# Nanobody substitutions against a Sushi domain-containing protein

The target is a Sushi domain-containing protein from Mycobacteriaceae.

Target sequence: MLAETYGVRHFGTPSGNIFCTIDNEWPKPSVRCDLNKATFTPPPRPTRDCYGVWGRSVTMTIGENPAFRCISDSAGGENLFVLKYGDDTKVGPFQCSSRNDGITCVDTTSSRGFRLAQQSYEFLH

Starting nanobody, numbered sequentially along the chain: QVQLVESGGGLVQAGGTLKLSCAASGSIASFDLLAWYRQAPGKQRELVASIYSDGATYYADSVKGRFTISKDNAENTLYLRMNSLKPEDTAVYYCKARRERSRRILQYWGQGTQVTVSS

The predicted pose of the binder on its target:
Amino acid sequence: MLAETYGVRHFGTPSGNIFCTIDNEWPKPSVRCDLNKATFTPPPRPTRDCYGVWGRSVTMTIGENPAFRCISDSAGGENLFVLKYGDDTKVGPFQCSSRNDGITCVDTTSSRGFRLAQQSYEFLH
Amino acid sequence: QVQLVESGGGLVQAGGTLKLSCAASGSIASFDLLAWYRQAPGKQRELVASIYSDGATYYADSVKGRFTISKDNAENTLYLRMNSLKPEDTAVYYCKARRERSRRILQYWGQGTQVTVSS
Repeated sequence: MLAETYGVRHFGTPSGNIFCTIDNEWPKPSVRCDLNKATFTPPPRPTRDCYGVWGRSVTMTIGENPAFRCISDSAGGENLFVLKYGDDTKVGPFQCSSRNDGITCVDTTSSRGFRLAQQSYEFLH
Repeated sequence: QVQLVESGGGLVQAGGTLKLSCAASGSIASFDLLAWYRQAPGKQRELVASIYSDGATYYADSVKGRFTISKDNAENTLYLRMNSLKPEDTAVYYCKARRERSRRILQYWGQGTQVTVSS
């Protein structure tokens, strides 16, 4: 398991479909994961506040619930670091786990989190 | 591409002072955050201090009151003044810069400078 107390960690899944960033360097820790492809039905698009891509990005700031976000570009991180199936990575309060059923990121102080895969998503409480 | 080069490390007795410098090959004014990290043998790399584009600063609890981070945009240089040094401050110190573009956080690291504090 790769673990750090502070900093920024970029990583992707072995399939190359999901790219994530844990940021524990800015004032509040957060984690964001973006998908290239998704076949699941996301929550309804915000009609007034979303002029970009919907259903392809989830963000969670510490102390808050995970939520989809509207993104204005598809600049998902092409990273050299691939989080292999079975492996975990952790920066500060956030730990992400790569498994066959997708990527799961959890706020280890609250057990809030999310799981993302091409065909499904889940918010954890 | 930005290169970062640290200098000013060395051997110092406990209670001593060192000033680290980090020279950038390009403008540091455009970075969202500049920081000093350190890594002692067998330990994880840890954040020591950071300075944001608006001038706000952050210090790890272990160094607060003893270390001061500063920058000079005209000279494209980041500094860390370390006072009241302790043996536990012994580590390789790294300069880091970050710039956020859209979704990406671009990160630039120096090669490190050794600080050794003898008792």

All structures and binding effects described here are inferred by computation, not observed in experiments.

## Candidate 1: I105→H

The substitution I105→H, in the binder's CDR3, is predicted to destabilize the complex. The original isoleucine lies against the target's strand residues V8 and D23, while its backbone hydrogen-bonds to target H10. With histidine, the nanobody has no reliable placement. A flat, polar ring probably fits beside V8 less well than a branched hydrocarbon does. The starting sequence remains the working design.

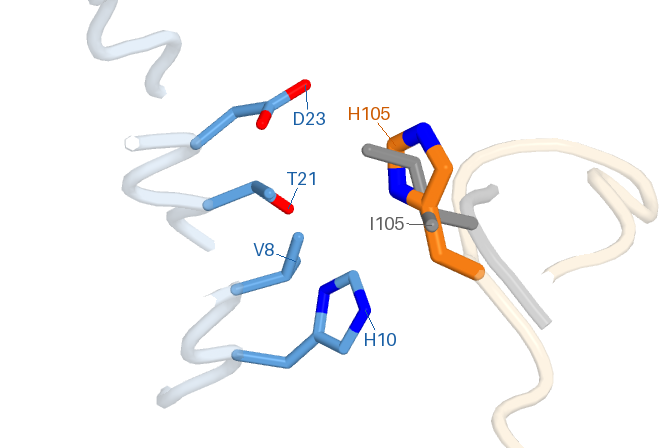
I105→H near target V8, H10, T21 and D23, with the old side chain gray, the new one orange and target residues blue. Only one of the repeated predictions is pictured each time, with dashes for its possible hydrogen bonds; the description keeps to bonds found in a majority of the models.

## Candidate 2: R98→T + S102→P + I105→S

With these CDR3 substitutions, computed binding goes down sharply. In the working design, binder R98 forms salt bridges with target D23 and E25 and rests against W26, while binder S102 hydrogen-bonds to target D73. Threonine lacks arginine's reach and charge, proline has no hydroxyl, and serine offers little of the nonpolar surface of binder I105. Any of these could explain why the candidate has no dependable binding orientation, and none is kept.

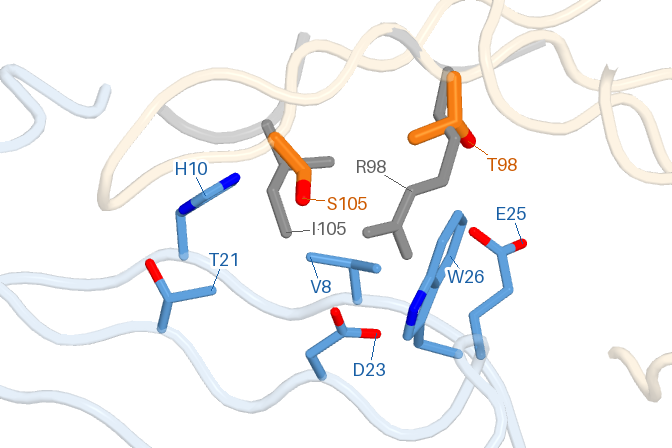
I105→S and R98→T, superimposed on the working design's pose, near target V8, H10, D23, E25 and W26.

## Candidate 3: K96→D + S102→T + R104→E

This CDR3 combination is far inferior by the score and is discarded. Binder K96 normally forms a salt bridge with target E25, so aspartate would replace attraction with repulsion. Threonine retains the hydroxyl that binder S102 offers to target D73, and binder R104 only grazes target G76. The charge reversal at 96 is therefore the leading suspect, although it is not tested alone and the new complex is too uncertain to inspect.

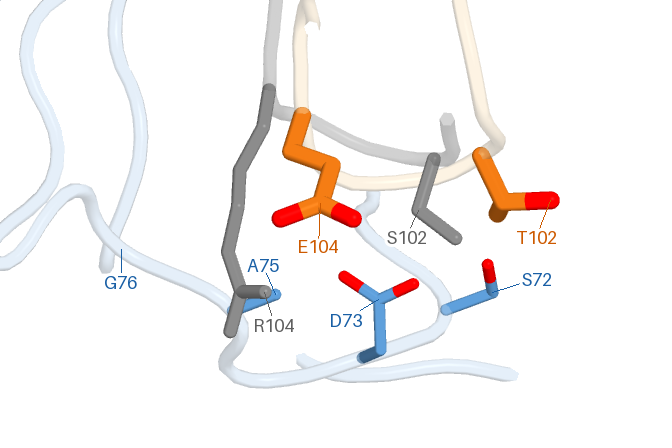
S102→T and R104→E, superimposed on the working design's pose, near target S72, D73, A75 and G76.

## Candidate 4: S50→N + D54→N + R104→I

Together, these substitutions are predicted to stabilize the complex. In CDR3, I104 packs against target F19, where arginine only brushed G76, and neighboring binder R103 now reaches F19 too. In CDR2, N50 gains a faint contact with target E25, while position 54 makes no lasting contact before or after. Binder Q44 loses its hydrogen bond to the target's A3 backbone.

Nonpolar packing on the F19 ring is a plausible source of the gain, but the individual effects cannot be separated. All three substitutions enter the working design.

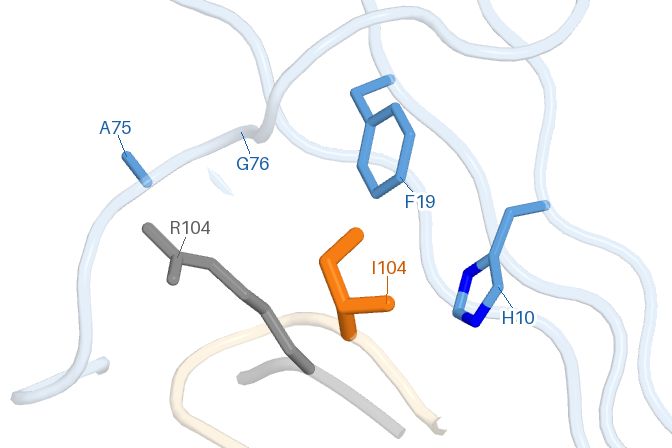
R104→I near target H10, F19, A75 and G76.

## Candidate 5: I105→R

Computed binding falls steeply with I105→R. The working design's isoleucine sits against target V8, H10 and D23, whereas the arginine variant cannot be placed with confidence. Although the acidic D23 might seem to invite a positive charge, the result suggests that compact nonpolar packing matters more here. Isoleucine stays.

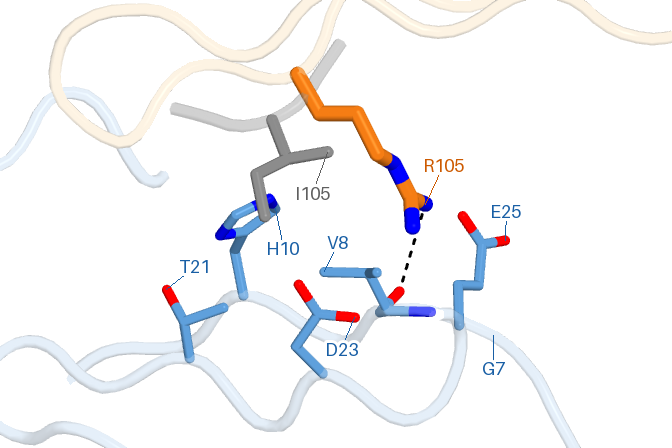
I105→R near target V8, H10, T21, D23 and E25.

## Candidate 6: R98→W + R103→L + I104→L

These CDR3 substitutions are predicted to destabilize the complex severely. Binder R103 ordinarily forms a salt bridge with target D34, hydrogen-bonds to T21 and the R32 backbone, and packs against F19. Leucine can supply none of those polar interactions. Likewise, tryptophan cannot replace the salt bridges from binder R98 to target D23 and E25, and leucine at 104 reshapes the side chain facing target F19. No credible pose emerges, plausibly because the charge pairing is gone, and the candidate is dropped.

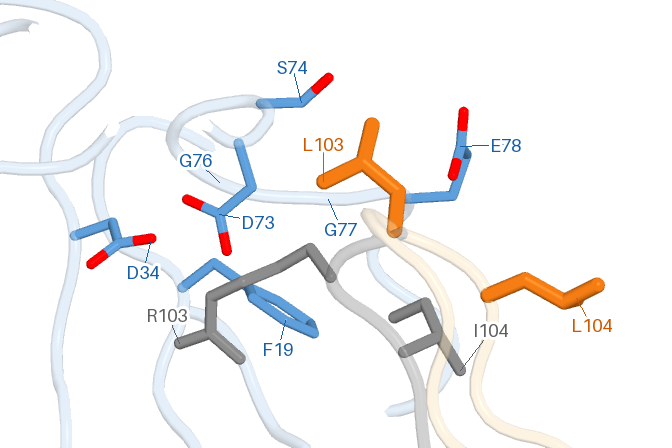
R103→L and I104→L, superimposed on the working design's pose, near target F19, D34, D73 and G76.

## Candidate 7: I105→E

The I105→E variant is much inferior by the score. Glutamate would put a negative charge where isoleucine meets target V8, H10 and the already acidic D23, and the binding orientation becomes uncertain. Since histidine and arginine also fare poorly, the common cause is probably the loss of isoleucine's shape and hydrophobicity. The working design is unchanged.

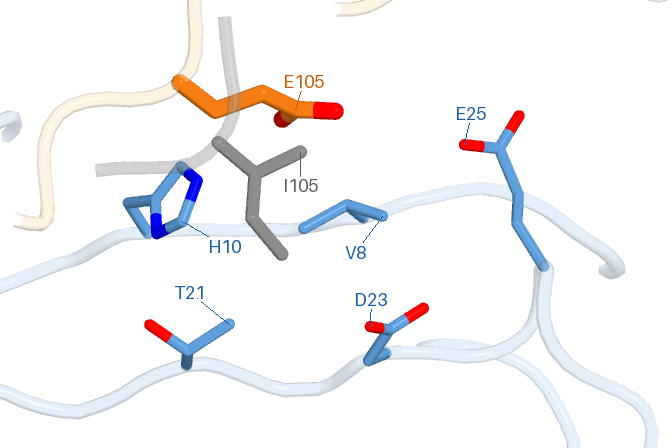
I105→E near target V8, H10, T21, D23 and E25.

## Candidate 8: Q107→A

With Q107→A in CDR3, computed binding goes down. The binder's glutamine packs against target V8 and hydrogen-bonds to its backbone, while alanine makes no sustained contact with the target. A side-chain amide is well suited to pairing with exposed backbone groups on a strand, and a methyl group has neither the length nor the polarity. Glutamine is retained.

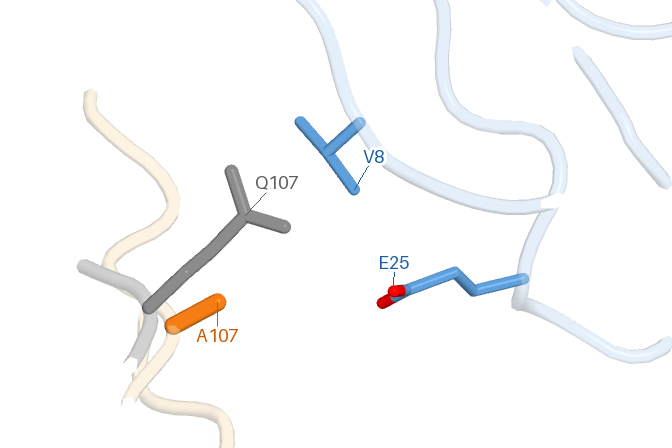
Q107→A near target V8 and E25.

## Candidate 9: L33→I + R98→N + I104→R

A large destabilization of the complex is predicted for this combination. Isoleucine changes the branching of binder L33, a CDR1 residue lying against target E25 and W26. Asparagine at 98 removes the charge that pairs with target D23 and E25, and the return to arginine at 104 gives up the isoleucine facing target F19. Without a trustworthy pose, the loss cannot be apportioned among them. None is carried forward.

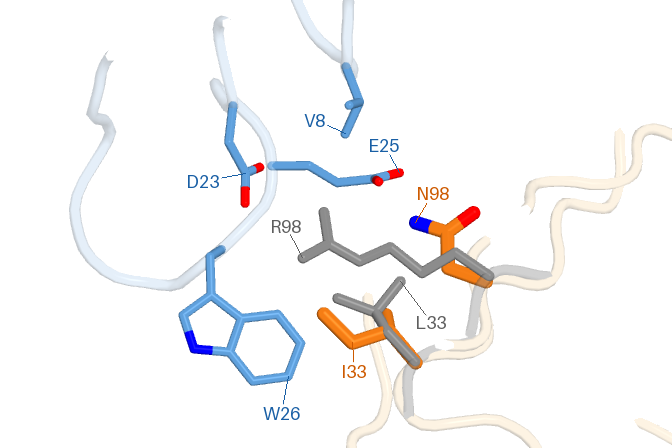
R98→N and L33→I, superimposed on the working design's pose, near target V8, D23, E25 and W26.

## Candidate 10: Y52→D + R98→Q + S102→R

Computed binding drops heavily with these substitutions, which are set aside. Binder Y52, in CDR2, covers the target's loop residues W26 and P27, and aspartate would replace its ring with a small acid. Binder S102 has only glancing contact with target D73 and S74. Glutamine at 98 can hydrogen-bond but cannot form salt bridges with target D23 and E25. As with every other candidate lacking R98, no convincing pose is found, which points to that arginine without isolating it.

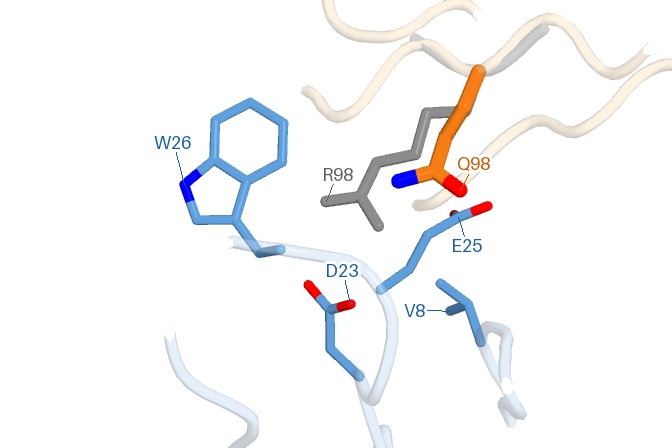
R98→Q, superimposed on the working design's pose, near target V8, D23, E25 and W26.

## Candidate 11: A56→K

The CDR2 substitution A56→K is superior by the score and joins the working design. Neither alanine nor lysine makes steady contact with the target, yet the interface shifts. In the binder's framework, E46 gains packing against target Y6, and L47 against target E25 and W26. Meanwhile, binder D32 and L33 lose their packing on target W26, and binder K96 its packing on target E25.

The added positive charge may suit the target's acidic surface or alter how CDR2 sits, but the contacts do not establish a cause.

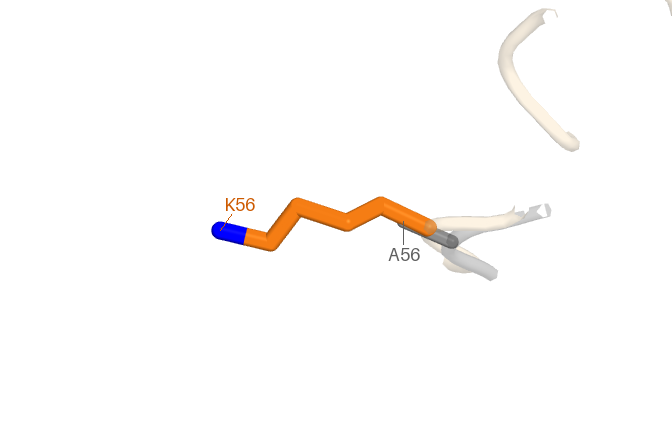
A56→K, with no target residue close enough to be drawn.

## Candidate 12: Q107→F

Q107→F is predicted to destabilize the complex greatly. Phenylalanine might be expected to pack against target V8, but it cannot make glutamine's hydrogen bond to the V8 backbone, and the model settles on no reliable pose. Alanine lacks that bond too, and the larger loss here may reflect the added difficulty of accommodating a rigid ring. The working design keeps Q107.

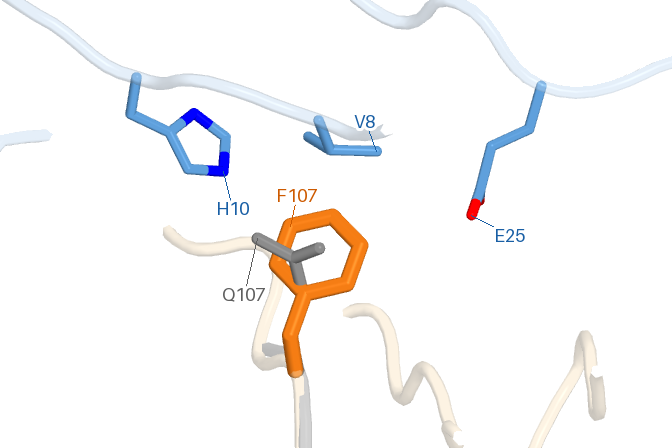
Q107→F, superimposed on the working design's pose, near target V8, H10 and E25.

## Candidate 13: S102→D + R103→Y + I105→N

By the score, this CDR3 combination is far inferior, and it is not adopted. Aspartate at 102 would bring an acid close to target D73. Tyrosine at 103 cannot reproduce arginine's salt bridge with target D34, and asparagine at 105 puts a polar group where isoleucine packs on target V8 and H10. Each is a plausible liability, and the complex is too poorly defined to distinguish them.

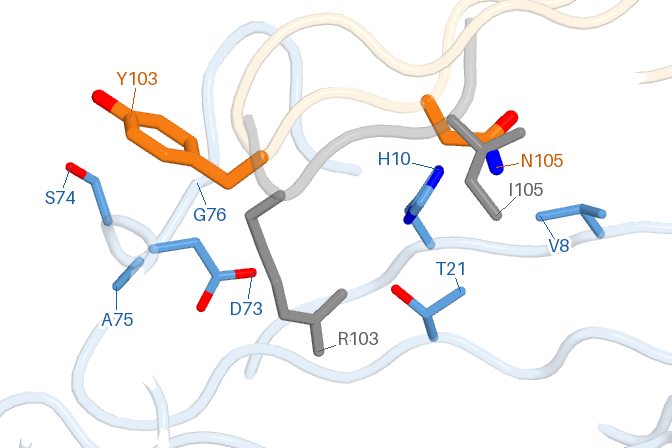
R103→Y and I105→N, superimposed on the working design's pose, near target V8, H10, T21 and D73.

## Candidate 14: Y58→R + I104→L + Q107→V

Here computed binding goes down by a wide margin. In the working design, the CDR2 residue Y58 lies against target W26 and P27, and binder I104 against target H10, F19 and G76. The substitutions remove the aromatic ring at 58, move the branch point at 104, and eliminate the amide that bonds binder Q107 to the target's V8 backbone. The placement becomes unreliable, consistent with earlier losses at 107, though all three may contribute. The working design stands.

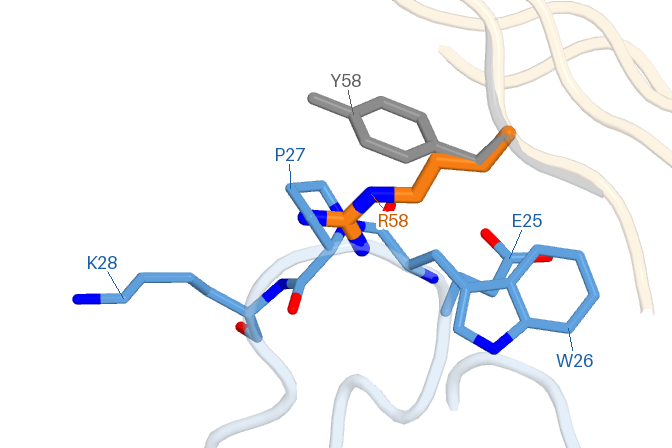
Y58→R, superimposed on the working design's pose, near target E25, W26, P27 and K28.

## Candidate 15: Y58→H + S102→R + I104→L

This set is predicted to destabilize the complex substantially and is not kept. Binder H58 does not maintain tyrosine's contact with target W26 and P27. In contrast, binder L104 still packs on target H10 and F19, and binder R102 merely skims target D73, much as serine did.

The framework also loses its packing from E46 to target Y6 and from L47 to target E25 and W26. New packing from binder K96 to target E25 and binder I105 to target D23 evidently does not compensate. Weakened coverage of the W26 loop is the likeliest explanation, although Y58→H is not isolated.

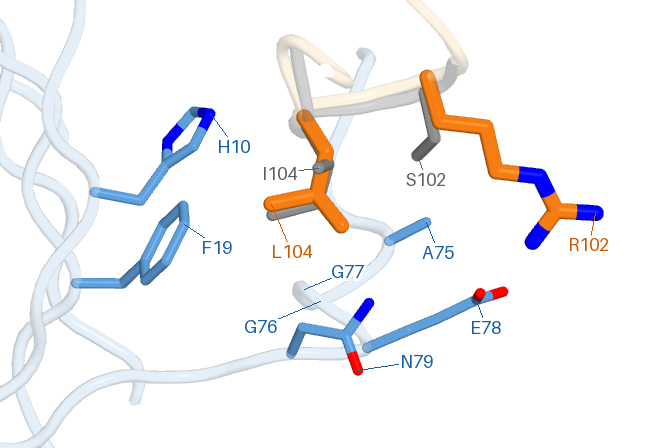
I104→L and S102→R near target H10, F19, G76 and G77.

## Candidate 16: L33→S

On its own, L33→S sends computed binding down sharply. The binder's leucine packs against target E25, which the shorter serine scarcely reaches. Binder I105 gains contact with target D23, but E46 loses target Y6, L47 loses target E25, and N50 loses a hydrogen bond to the target's W26 backbone. With these particular neighbors, leucine appears to help seat the nanobody against the loop, so it remains in the working design.

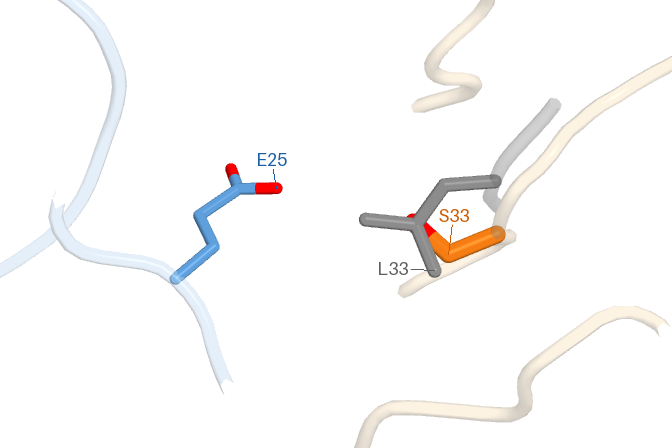
L33→S near target E25.

## Candidate 17: F31→L + L33→S + Y52→K

In combination, these substitutions are predicted to stabilize the complex, and all are adopted. Binder position 31, in CDR1, has no persistent target contact with either side chain, and binder S33 again hardly reaches target E25. Binder K52 keeps tyrosine's packing on target P27 but gives up its packing and backbone hydrogen bond at W26. Binder N50 now packs on W26, and an unfavorable approach between binder E100 and target D73 disappears.

Because L33→S alone is strongly unfavorable, F31→L, Y52→K or both must offset it. The smaller or more flexible side chains may let the loop settle differently, but the contacts only partly explain the reversal.

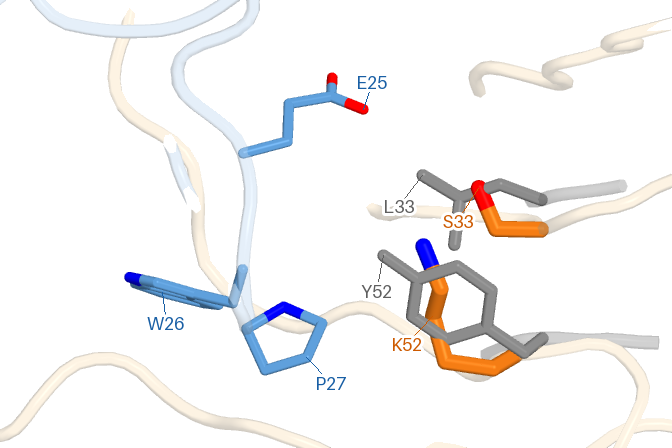
Y52→K and L33→S near target E25, W26 and P27.

## The resulting design

Candidate 17 is the best design overall, far superior to the start by the score and with a confidently predicted interface. It carries F31→L + L33→S + S50→N + Y52→K + D54→N + A56→K + R104→I.

Final sequence: QVQLVESGGGLVQAGGTLKLSCAASGSIASLDSLAWYRQAPGKQRELVANIKSNGKTYYADSVKGRFTISKDNAENTLYLRMNSLKPEDTAVYYCKARRERSRIILQYWGQGTQVTVSS

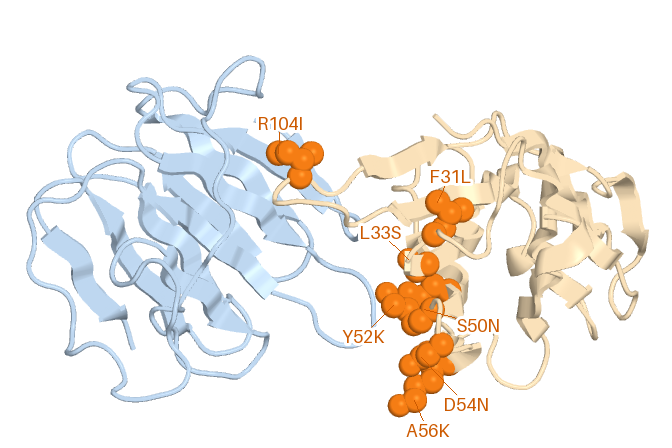
The whole final complex, with the target pale blue, the binder pale orange and side chains that differ from the start shown as orange spheres.

## What the target asks of a binder

The predictions favor positive CDR3 side chains opposite the target's acids: K96 for E25, R98 for D23 and E25, and R103 for D34. Binder R103 also hydrogen-bonds to target T21 and the backbones of F19 and R32, despite lying near R32's like charge. Replacing these basic residues is consistently unfavorable, though each is tested only in combinations.

The clearest preferences are for binder I105, against target V8 and H10, and binder Q107, whose amide bonds to the target's V8 backbone. Avoid polar or charged side chains at 105 and nonpolar ones at 107. At 104, the favored designs carry isoleucine, which finally packs on target H10 and L80.

Around the target's E25, W26 and P27 loop, the predictions favor packing by binder L47, N50, K52, Y58 and A60, with a hydrogen bond from Y37 to target E25. Keeping the tyrosine at 58 appears safest. Binder Y37, E46 and L47 also cover target Y6, while binder Q44 hydrogen-bonds to target T5 and the A3 backbone. Lysine at 56 is favored without direct contact, and serine at 33 is best avoided unless L31 and K52 accompany it.